Q: The target is the phage tail assembly chaperone-like domain-containing protein from Desulfocurvibacter africanus.

Target sequence: MAVESPAPSVDQLANAIRAKRDRRLAASDRYRLPDYPHADEAARQAWLGYRQALRNVPEQEGFPWSGANDPAVPWPAEPVGEQG

Starting minibinder: QSFYYEEYLKKISKEKKELVENSMYLNKKFYDKLKKKNPGKSIDELFDLIEEDKEYKKEKNKILKKFGAVNLSPIELGFLNNMAKYILKKELQ

Backbone model:
């Protein structure tokens, strides 16, 4: 049976990754604010590092892989927060 | 890209391997729960729901603390997380 919808283009795969990166940057915007009350400087730097790793994803070898849900995409993990 | 994960698994410490295994089992637990509540959603959509689930985040942080992973960079933690997802996705096939 023929594919009923076209396979995604390289541009569509790339755009899906950029969209997911942008959502994760937006979700973490508060942690870059100068007056956000991080537990310590190490916590602040971990969040800044996470956000930089997000910005770097489209620059990594293999981009755009098979899109945003490809396990090969080197998505960084959010820093481990204070445990409850 | 599965080749890189399998090669990496052979090289990592026992503690990091246990972290990946525990993370995979936690992912499986929440996958099964969320699939039951969301029968029309794809595997990828269900994984997105897992990542945003408040109880999942809480349980995941306990695992990370238990295995001393709080000192790992976002990049290495991300790689281990992606490995746990890869393993589960492979088993769901």
């Amino acid at each position: 049976m023929a594919v009923e919808s076209p396979a995604p283009s390289v541009d569509q795969l790339a755009n899906a990754i950029r969209a997911k990166r942008d959502r994760r940057l937006a979700a973490s915007d508060r942690y870059r604010l100068p007056d956000y009350p991080h537990a310590d400087e190490a916590a602040r730097q971990a969040w800044l590092g996470y956000r930089q790793a997000l910005r770097n994803v489209p620059e990594q070898e293999g981009f755009p892989w098979s899109g945003a849900n490809d396990p090969a995409v080197p998505w960084p993990a959010e820093p481990v927060g204070e445990q409850g | 890209q599965s080749f890189y994960y399998e090669e990496y698994l052979k090289k990592i410490s026992k503690e990091k391997k246990e972290l990946v295994e525990n993370s995979m089992y936690l992912n499986k637990k929440f996958y099964d729960k969320l699939k039951k509540k969301n029968p029309g959603k794809s595997i990828d959509e269900l994984f997105d729901l897992i990542e945003e689930d408040k109880e999942y985040k809480k349980e995941k942080n306990k695992i990370l603390k238990k295995f001393g992973a709080v000192n790992l960079s976002p990049i290495e933690l991300g790689f281990l997380n992606n490995m746990a997802k890869y393993i589960l996705k492979k088993e769901l096939q």

A: All structures and binding changes here are computed predictions for each variant, not measurements.

Q: Take Glu51→Ser/Asn61→Asp/Pro74→Lys. Binder Glu51, in helix 3, forms a salt bridge with target Arg24, and Asn61, in helix 4, grazes target Val80 and Gln83. Pro74, in helix 5, rests on target Tyr50 and shares a backbone hydrogen bond with target Ala77. True or false: this favors predicted binding.

A: False; it strongly disfavors it, and no reliable pose emerges. Serine cannot keep the salt bridge, and lysine lacks proline's compact ring, so either may contribute.

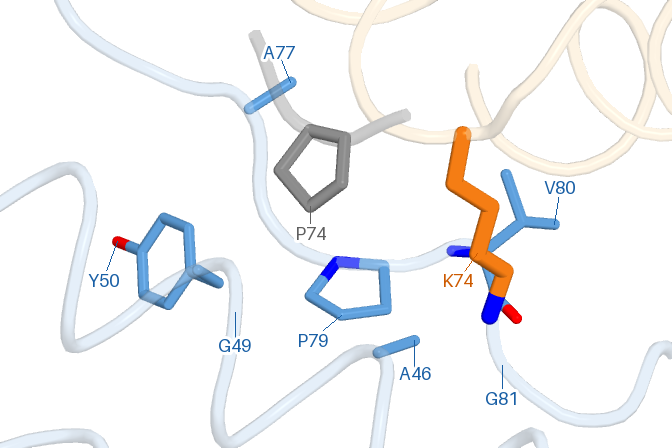
Pro74→Lys overlaid on the earlier pose near target Tyr50 and Ala77, with the old side chain gray, the new orange and target residues blue. These views use one predicted model apiece and draw its polar contacts as dashes; the text goes by what most predictions agree on, which may be fewer bonds.

Q: In Gln1→Tyr/Lys62→Thr/Asn82→Tyr, binder Gln1 touches target Ala72, Lys62 has no steady partner, and Asn82, in helix 5, hydrogen-bonds to the backbone of target Val73. Is the modelled association less stable?

A: Yes, much less, with no dependable placement. A bulky tyrosine may fit poorly where a small amide meets the target's loop.

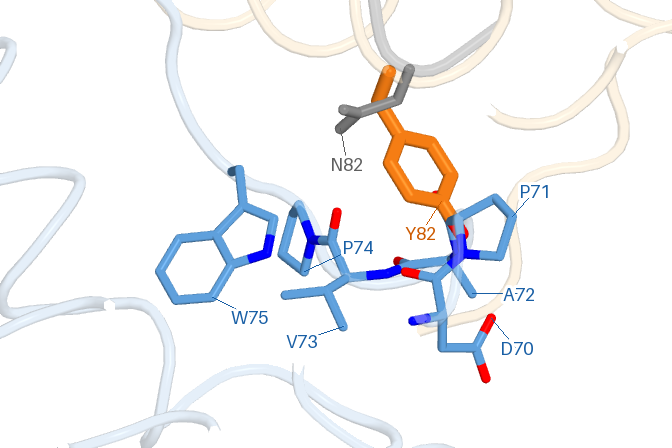
Asn82→Tyr overlaid near target Pro71, Val73 and Trp75.

Q: Tyr5→Leu/Glu51→Gln/Pro74→Val alters the binder's contacts with target Arg24 and Tyr50, plus Tyr5 in helix 1, which lies against target Pro71 and hydrogen-bonds to its backbone. Could this cost predicted grip?

A: Yes, it loosens greatly, leaving the pose uncertain. Leucine has no hydroxyl and glutamine no charge, which plausibly removes polar anchors.

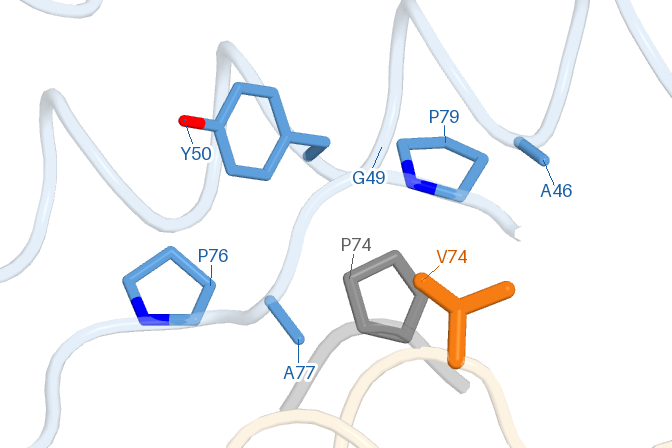
Pro74→Val overlaid near target Tyr50 and Ala77.

Q: Binder Asp48 pairs with target Lys20, Gly78 skims target Trp75, Pro76 and Ala77, and Lys89 hydrogen-bonds to the backbone of target Asn69. What's the verdict on Asp48→Gln/Gly78→Tyr/Lys89→Trp?

A: Very unfavorable: predicted binding is far weaker, without a trustworthy pose. Charged partners disappear, and tyrosine may crowd the space glycine leaves open.

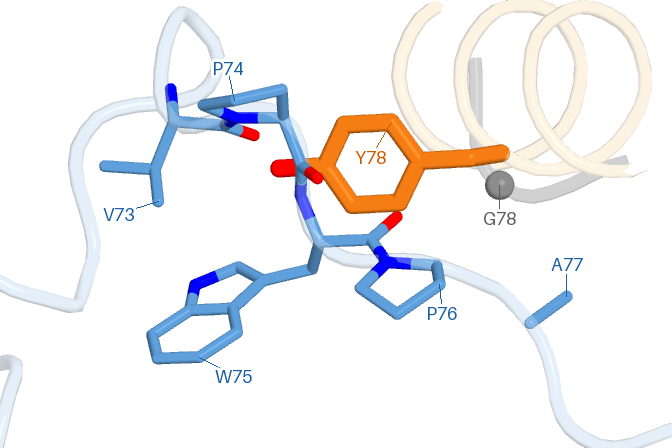
Gly78→Tyr overlaid near target Trp75, Pro76 and Ala77.

Q: Gly78→Gln/Phe79→Leu changes that same glycine and its helix 5 neighbor, which has no lasting target contact. True or false: modelled binding benefits.

A: False; it suffers badly, and the binder finds no clear position. Crowding at 78 is again plausible, though losing phenylalanine could also matter.

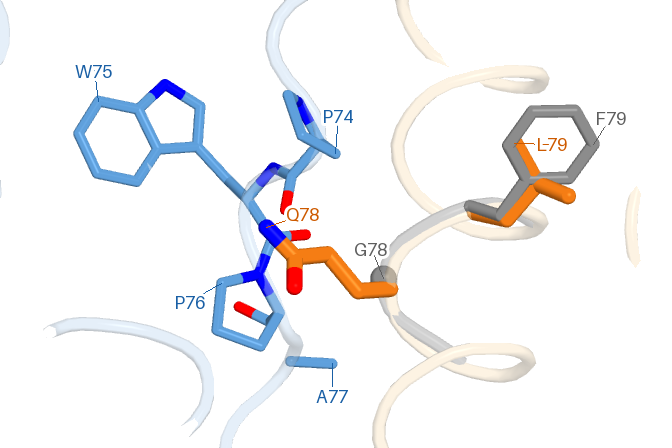
Gly78→Gln/Phe79→Leu overlaid near target Trp75, Pro76 and Ala77.

Q: Leu19→Ile/Lys85→Pro/Ile87→Leu involves binder residues in helices 2 and 5, none steadily touching the target. Does predicted association become less stable?

A: Yes, by a wide margin, with the pose unresolved. Lost contacts don't explain it, but proline inside helix 5 could distort the main binding helix.

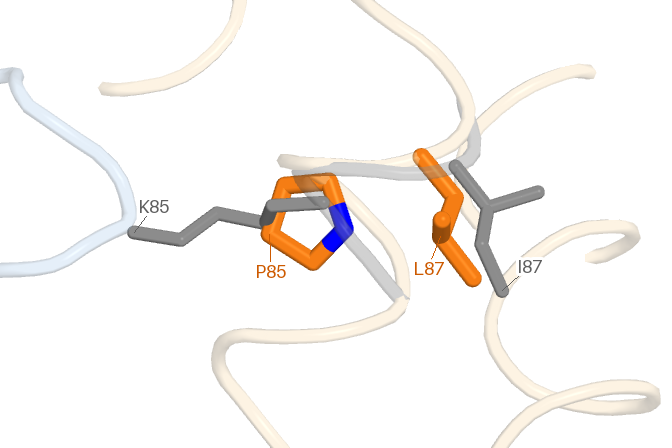
Lys85→Pro/Ile87→Leu overlaid, with no target residue close enough to draw.

Q: Binder Asn61 only grazes target Val80 and Gln83, while Asn82 bonds to the backbone of target Val73. Could Asn61→Val/Asn82→Gln cost predicted grip?

A: No, the grip tightens, and this becomes the incumbent. Val61 nestles against target Val80. Gln82 hydrogen-bonds to the backbones of target Pro71 and Val73 and leans on Trp75, though binder Tyr5 stops packing against Pro71. The longer amide's reach and the new nonpolar contact may both help.

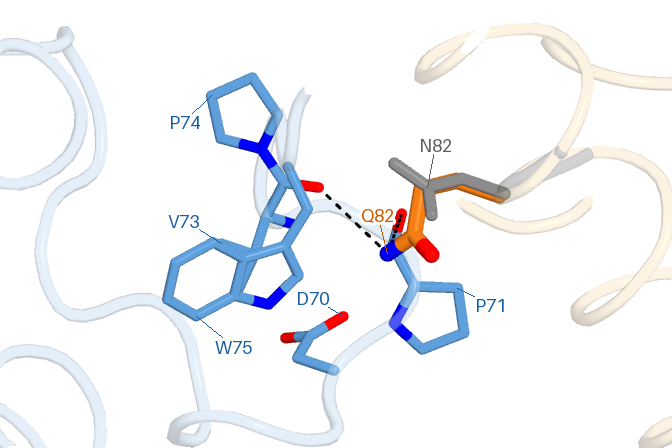
Asn82→Gln beside target Pro71, Val73 and Trp75.

Q: Binder Pro74 and Ile75 sit against Tyr50 and Ala53 on a target helix. What's the verdict on Pro74→Leu/Ile75→Tyr?

A: Strongly unfavorable in the prediction, with no convincing pose. The larger side chains may not fit this patch.

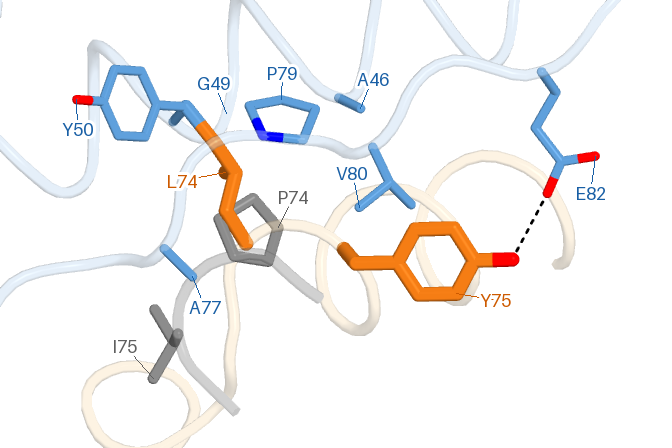
Pro74→Leu/Ile75→Tyr near target Ala46, Tyr50 and Ala77.

Q: Binder Glu51 now pairs with both target Lys20 and Arg24, while Pro74 and Gly78 keep their contacts. True or false: Glu51→Met/Pro74→Phe/Gly78→His favors modelled binding.

A: False; it falls far below the incumbent, and placement is unreliable. Methionine forfeits the salt bridges, and the rings probably add unwelcome bulk.

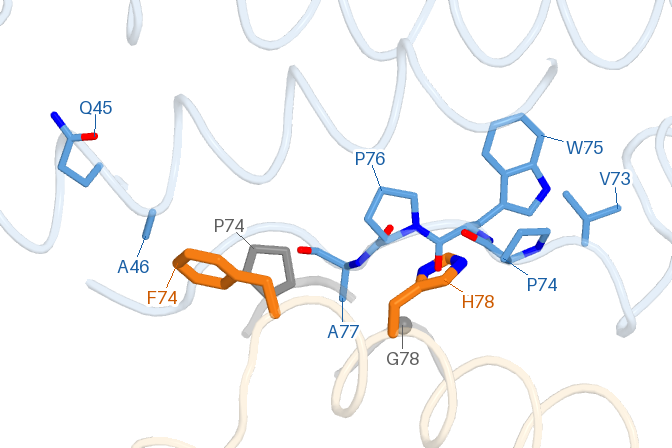
Pro74→Phe/Gly78→His overlaid near target Ala46, Trp75 and Ala77.

Q: In helix 5, binder Leu77 brushes target Ala77, Phe79 brushes target Trp75, and Ile87 has no regular partner. Does Leu77→Ala/Phe79→Lys/Ile87→Leu make predicted association less stable?

A: No, it becomes more stable, and all three substitutions carry forward. The new alanine still brushes target Ala77, while Lys79 and Leu87 make no steady contact. The contacts don't explain the gain; perhaps these helix-friendly residues support the fold.

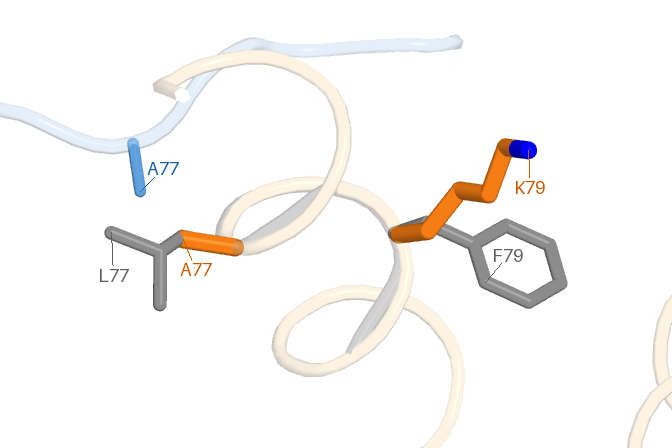
Leu77→Ala/Phe79→Lys beside target Ala77.

Q: Binder Ala77 and Asn81 both lightly touch target Ala77, and Glu51 holds its salt bridges. Could Glu51→Met/Ala77→Gln/Asn81→Trp cost predicted grip?

A: Yes, a great deal, and no pose is credible. Losing the acid facing target Lys20 and Arg24 is one suspect, and added bulk on helix 5 another.

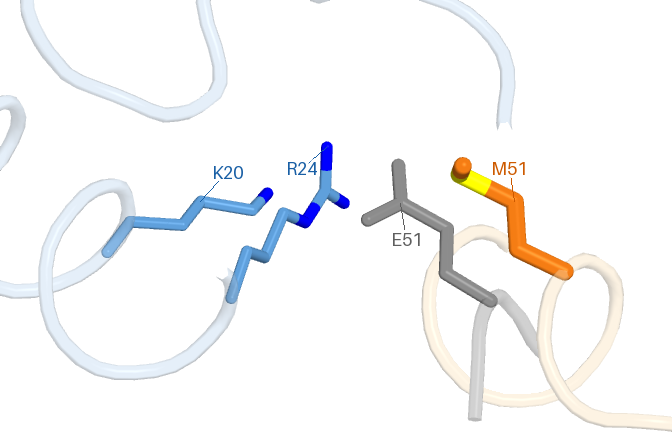
Glu51→Met near target Lys20 and Arg24.

Q: Binder Asp44, in helix 3, touches target Asn69, Gln82 bonds to the target's loop backbone, and Tyr86 covers target Pro71. What's the verdict on Asp44→Val/Gln82→Arg/Tyr86→Glu?

A: Unfavorable, with much weaker predicted binding. Val44 and Glu86 keep the same partners, but Arg82 merely touches target Ala72, without glutamine's hydrogen bonds. Binder Lys89 also loses target Asn69 and Pro71, suggesting a weakened hold along the loop.

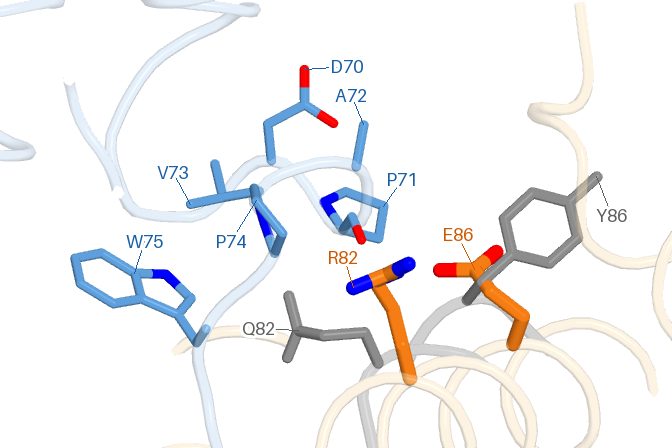
Gln82→Arg/Tyr86→Glu beside target Pro71, Ala72 and Val73.

Q: Binder Glu51 pairs with target Lys20 and Arg24, Lys57 in helix 4 pairs with target Glu78, and Lys85 has no steady partner. True or false: Glu51→Gln/Lys57→His/Lys85→Glu favors computed binding.

A: False; it is heavily disfavored, with no settled pose. Glutamine and a mostly neutral histidine probably give up those charge pairs.

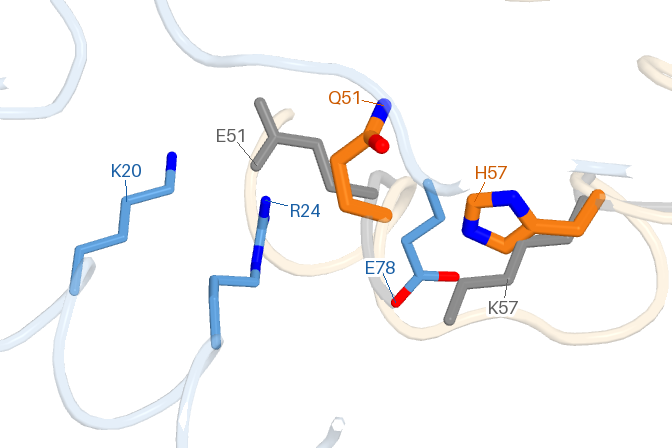
Glu51→Gln/Lys57→His overlaid near target Lys20, Arg24 and Glu78.

Q: Binder Met24 and Tyr56 make no consistent target contact, and Val70, in a loop, rests against target Val80. Does Met24→Glu/Tyr56→Trp/Val70→Lys make modelled association less stable?

A: No, stability rises, giving a new incumbent. Glu24 and Trp56 stay out of contact, and Lys70 only skims target Val80. Elsewhere, binder Lys85 now touches and hydrogen-bonds to target Asn69, so the benefit may be indirect.

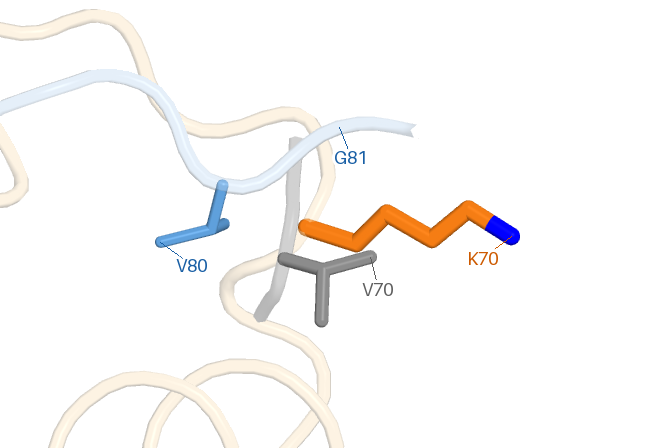
Val70→Lys beside target Val80 and Gly81.

Q: Binder Asp44 touches target Asn69, while Lys89 bonds to that residue's backbone and lies against target Pro71. Could Asp44→Arg/Lys89→Gly cost predicted grip?

A: Yes, it loosens sharply, and the pose is doubtful. Glycine removes the side chain that reaches the loop and may fray helix 5; the charge reversal at 44 could also contribute.

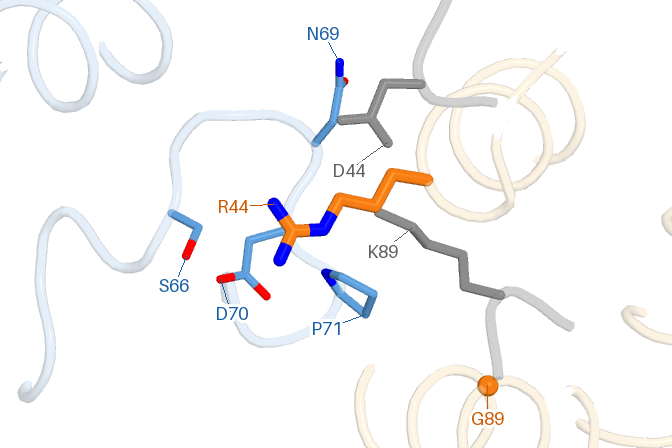
Asp44→Arg/Lys89→Gly near target Asn69 and Pro71.

Q: What's the verdict on Pro74→His/Gln82→Met, which replaces the binder's proline on target Tyr50 and its amide bonded to target Pro71 and Val73?

A: Predicted binding is far weaker. His74 actually gains contacts, hydrogen-bonding to the backbone of target Ala46 and touching Gly49 and Pro79. But Met82 lies against target Pro71 and Trp75 without hydrogen bonds, and binder Ile75 leaves target Ala53. Those losses seem to outweigh the additions.

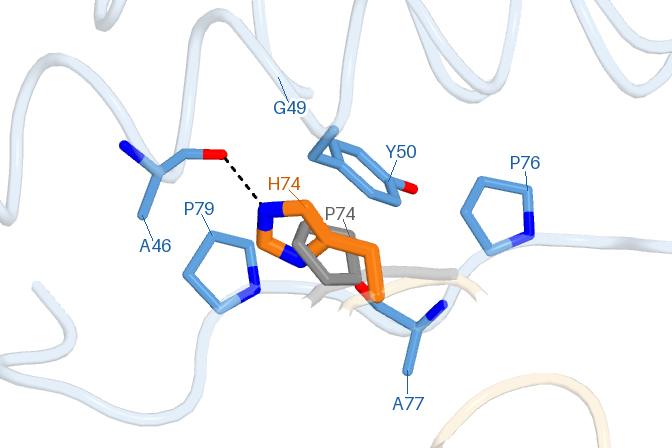
Pro74→His beside target Ala46, Tyr50 and Ala77.

Q: Binder Trp56 has no steady partner, and Lys89 holds target Asn69 and Pro71. True or false: Trp56→Tyr/Lys89→Arg favors predicted binding.

A: False; it disfavors it, though less severely. Tyr56 stays out of contact and Arg89 keeps lysine's interactions. Binder Lys85, however, loses target Asn69, which may outweigh escaping the like charge of target Lys20.

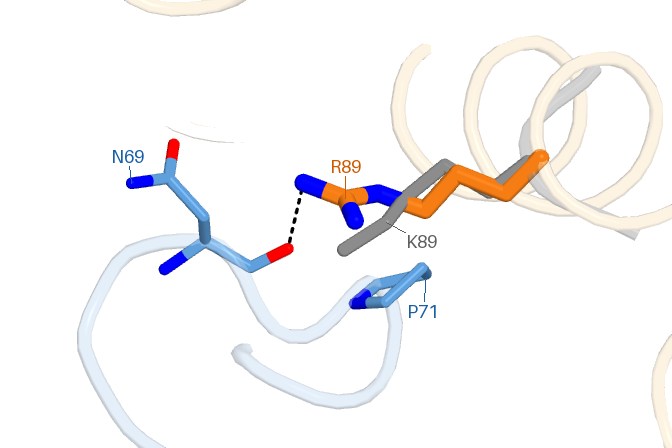
Lys89→Arg beside target Asn69 and Pro71.

Q: Which design is best overall?

A: The one carrying Met24→Glu/Tyr56→Trp/Asn61→Val/Val70→Lys/Leu77→Ala/Phe79→Lys/Asn82→Gln/Ile87→Leu. Its predicted binding is far better than the start's, with a confidently modelled interface.

Final sequence: QSFYYEEYLKKISKEKKELVENSEYLNKKFYDKLKKKNPGKSIDELFDLIEEDKEWKKEKVKILKKFGAKNLSPIEAGKLNQMAKYLLKKELQ

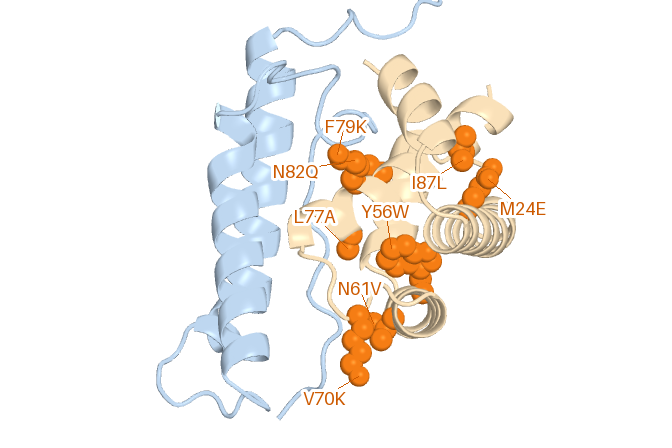
The final complex, with the target pale blue, the binder pale orange and changed side chains as orange spheres.

Q: What does this target want from a binder?

A: No substitution appears alone, so individual preferences are inferences. The predictions favor a firm hold on the target's loop from Asn69 to Trp75: glutamine at binder position 82 for backbone hydrogen bonds, tyrosines at 5 and 86 against Pro71, and lysines at 85 and 89 reaching Asn69.

They also favor acids at binder 48 and 51 facing target Lys20 and Arg24, compact Pro74 and Ile75 against target Tyr50 and Ala53, and nonpolar packing from Leu64 on target Val80. Small residues appear to suit binder positions 77 and 78.

The predictions argue against neutralizing those acids, adding bulk at 74 or 78, giving up the amide at 82, or putting proline at 85, inside the binding helix.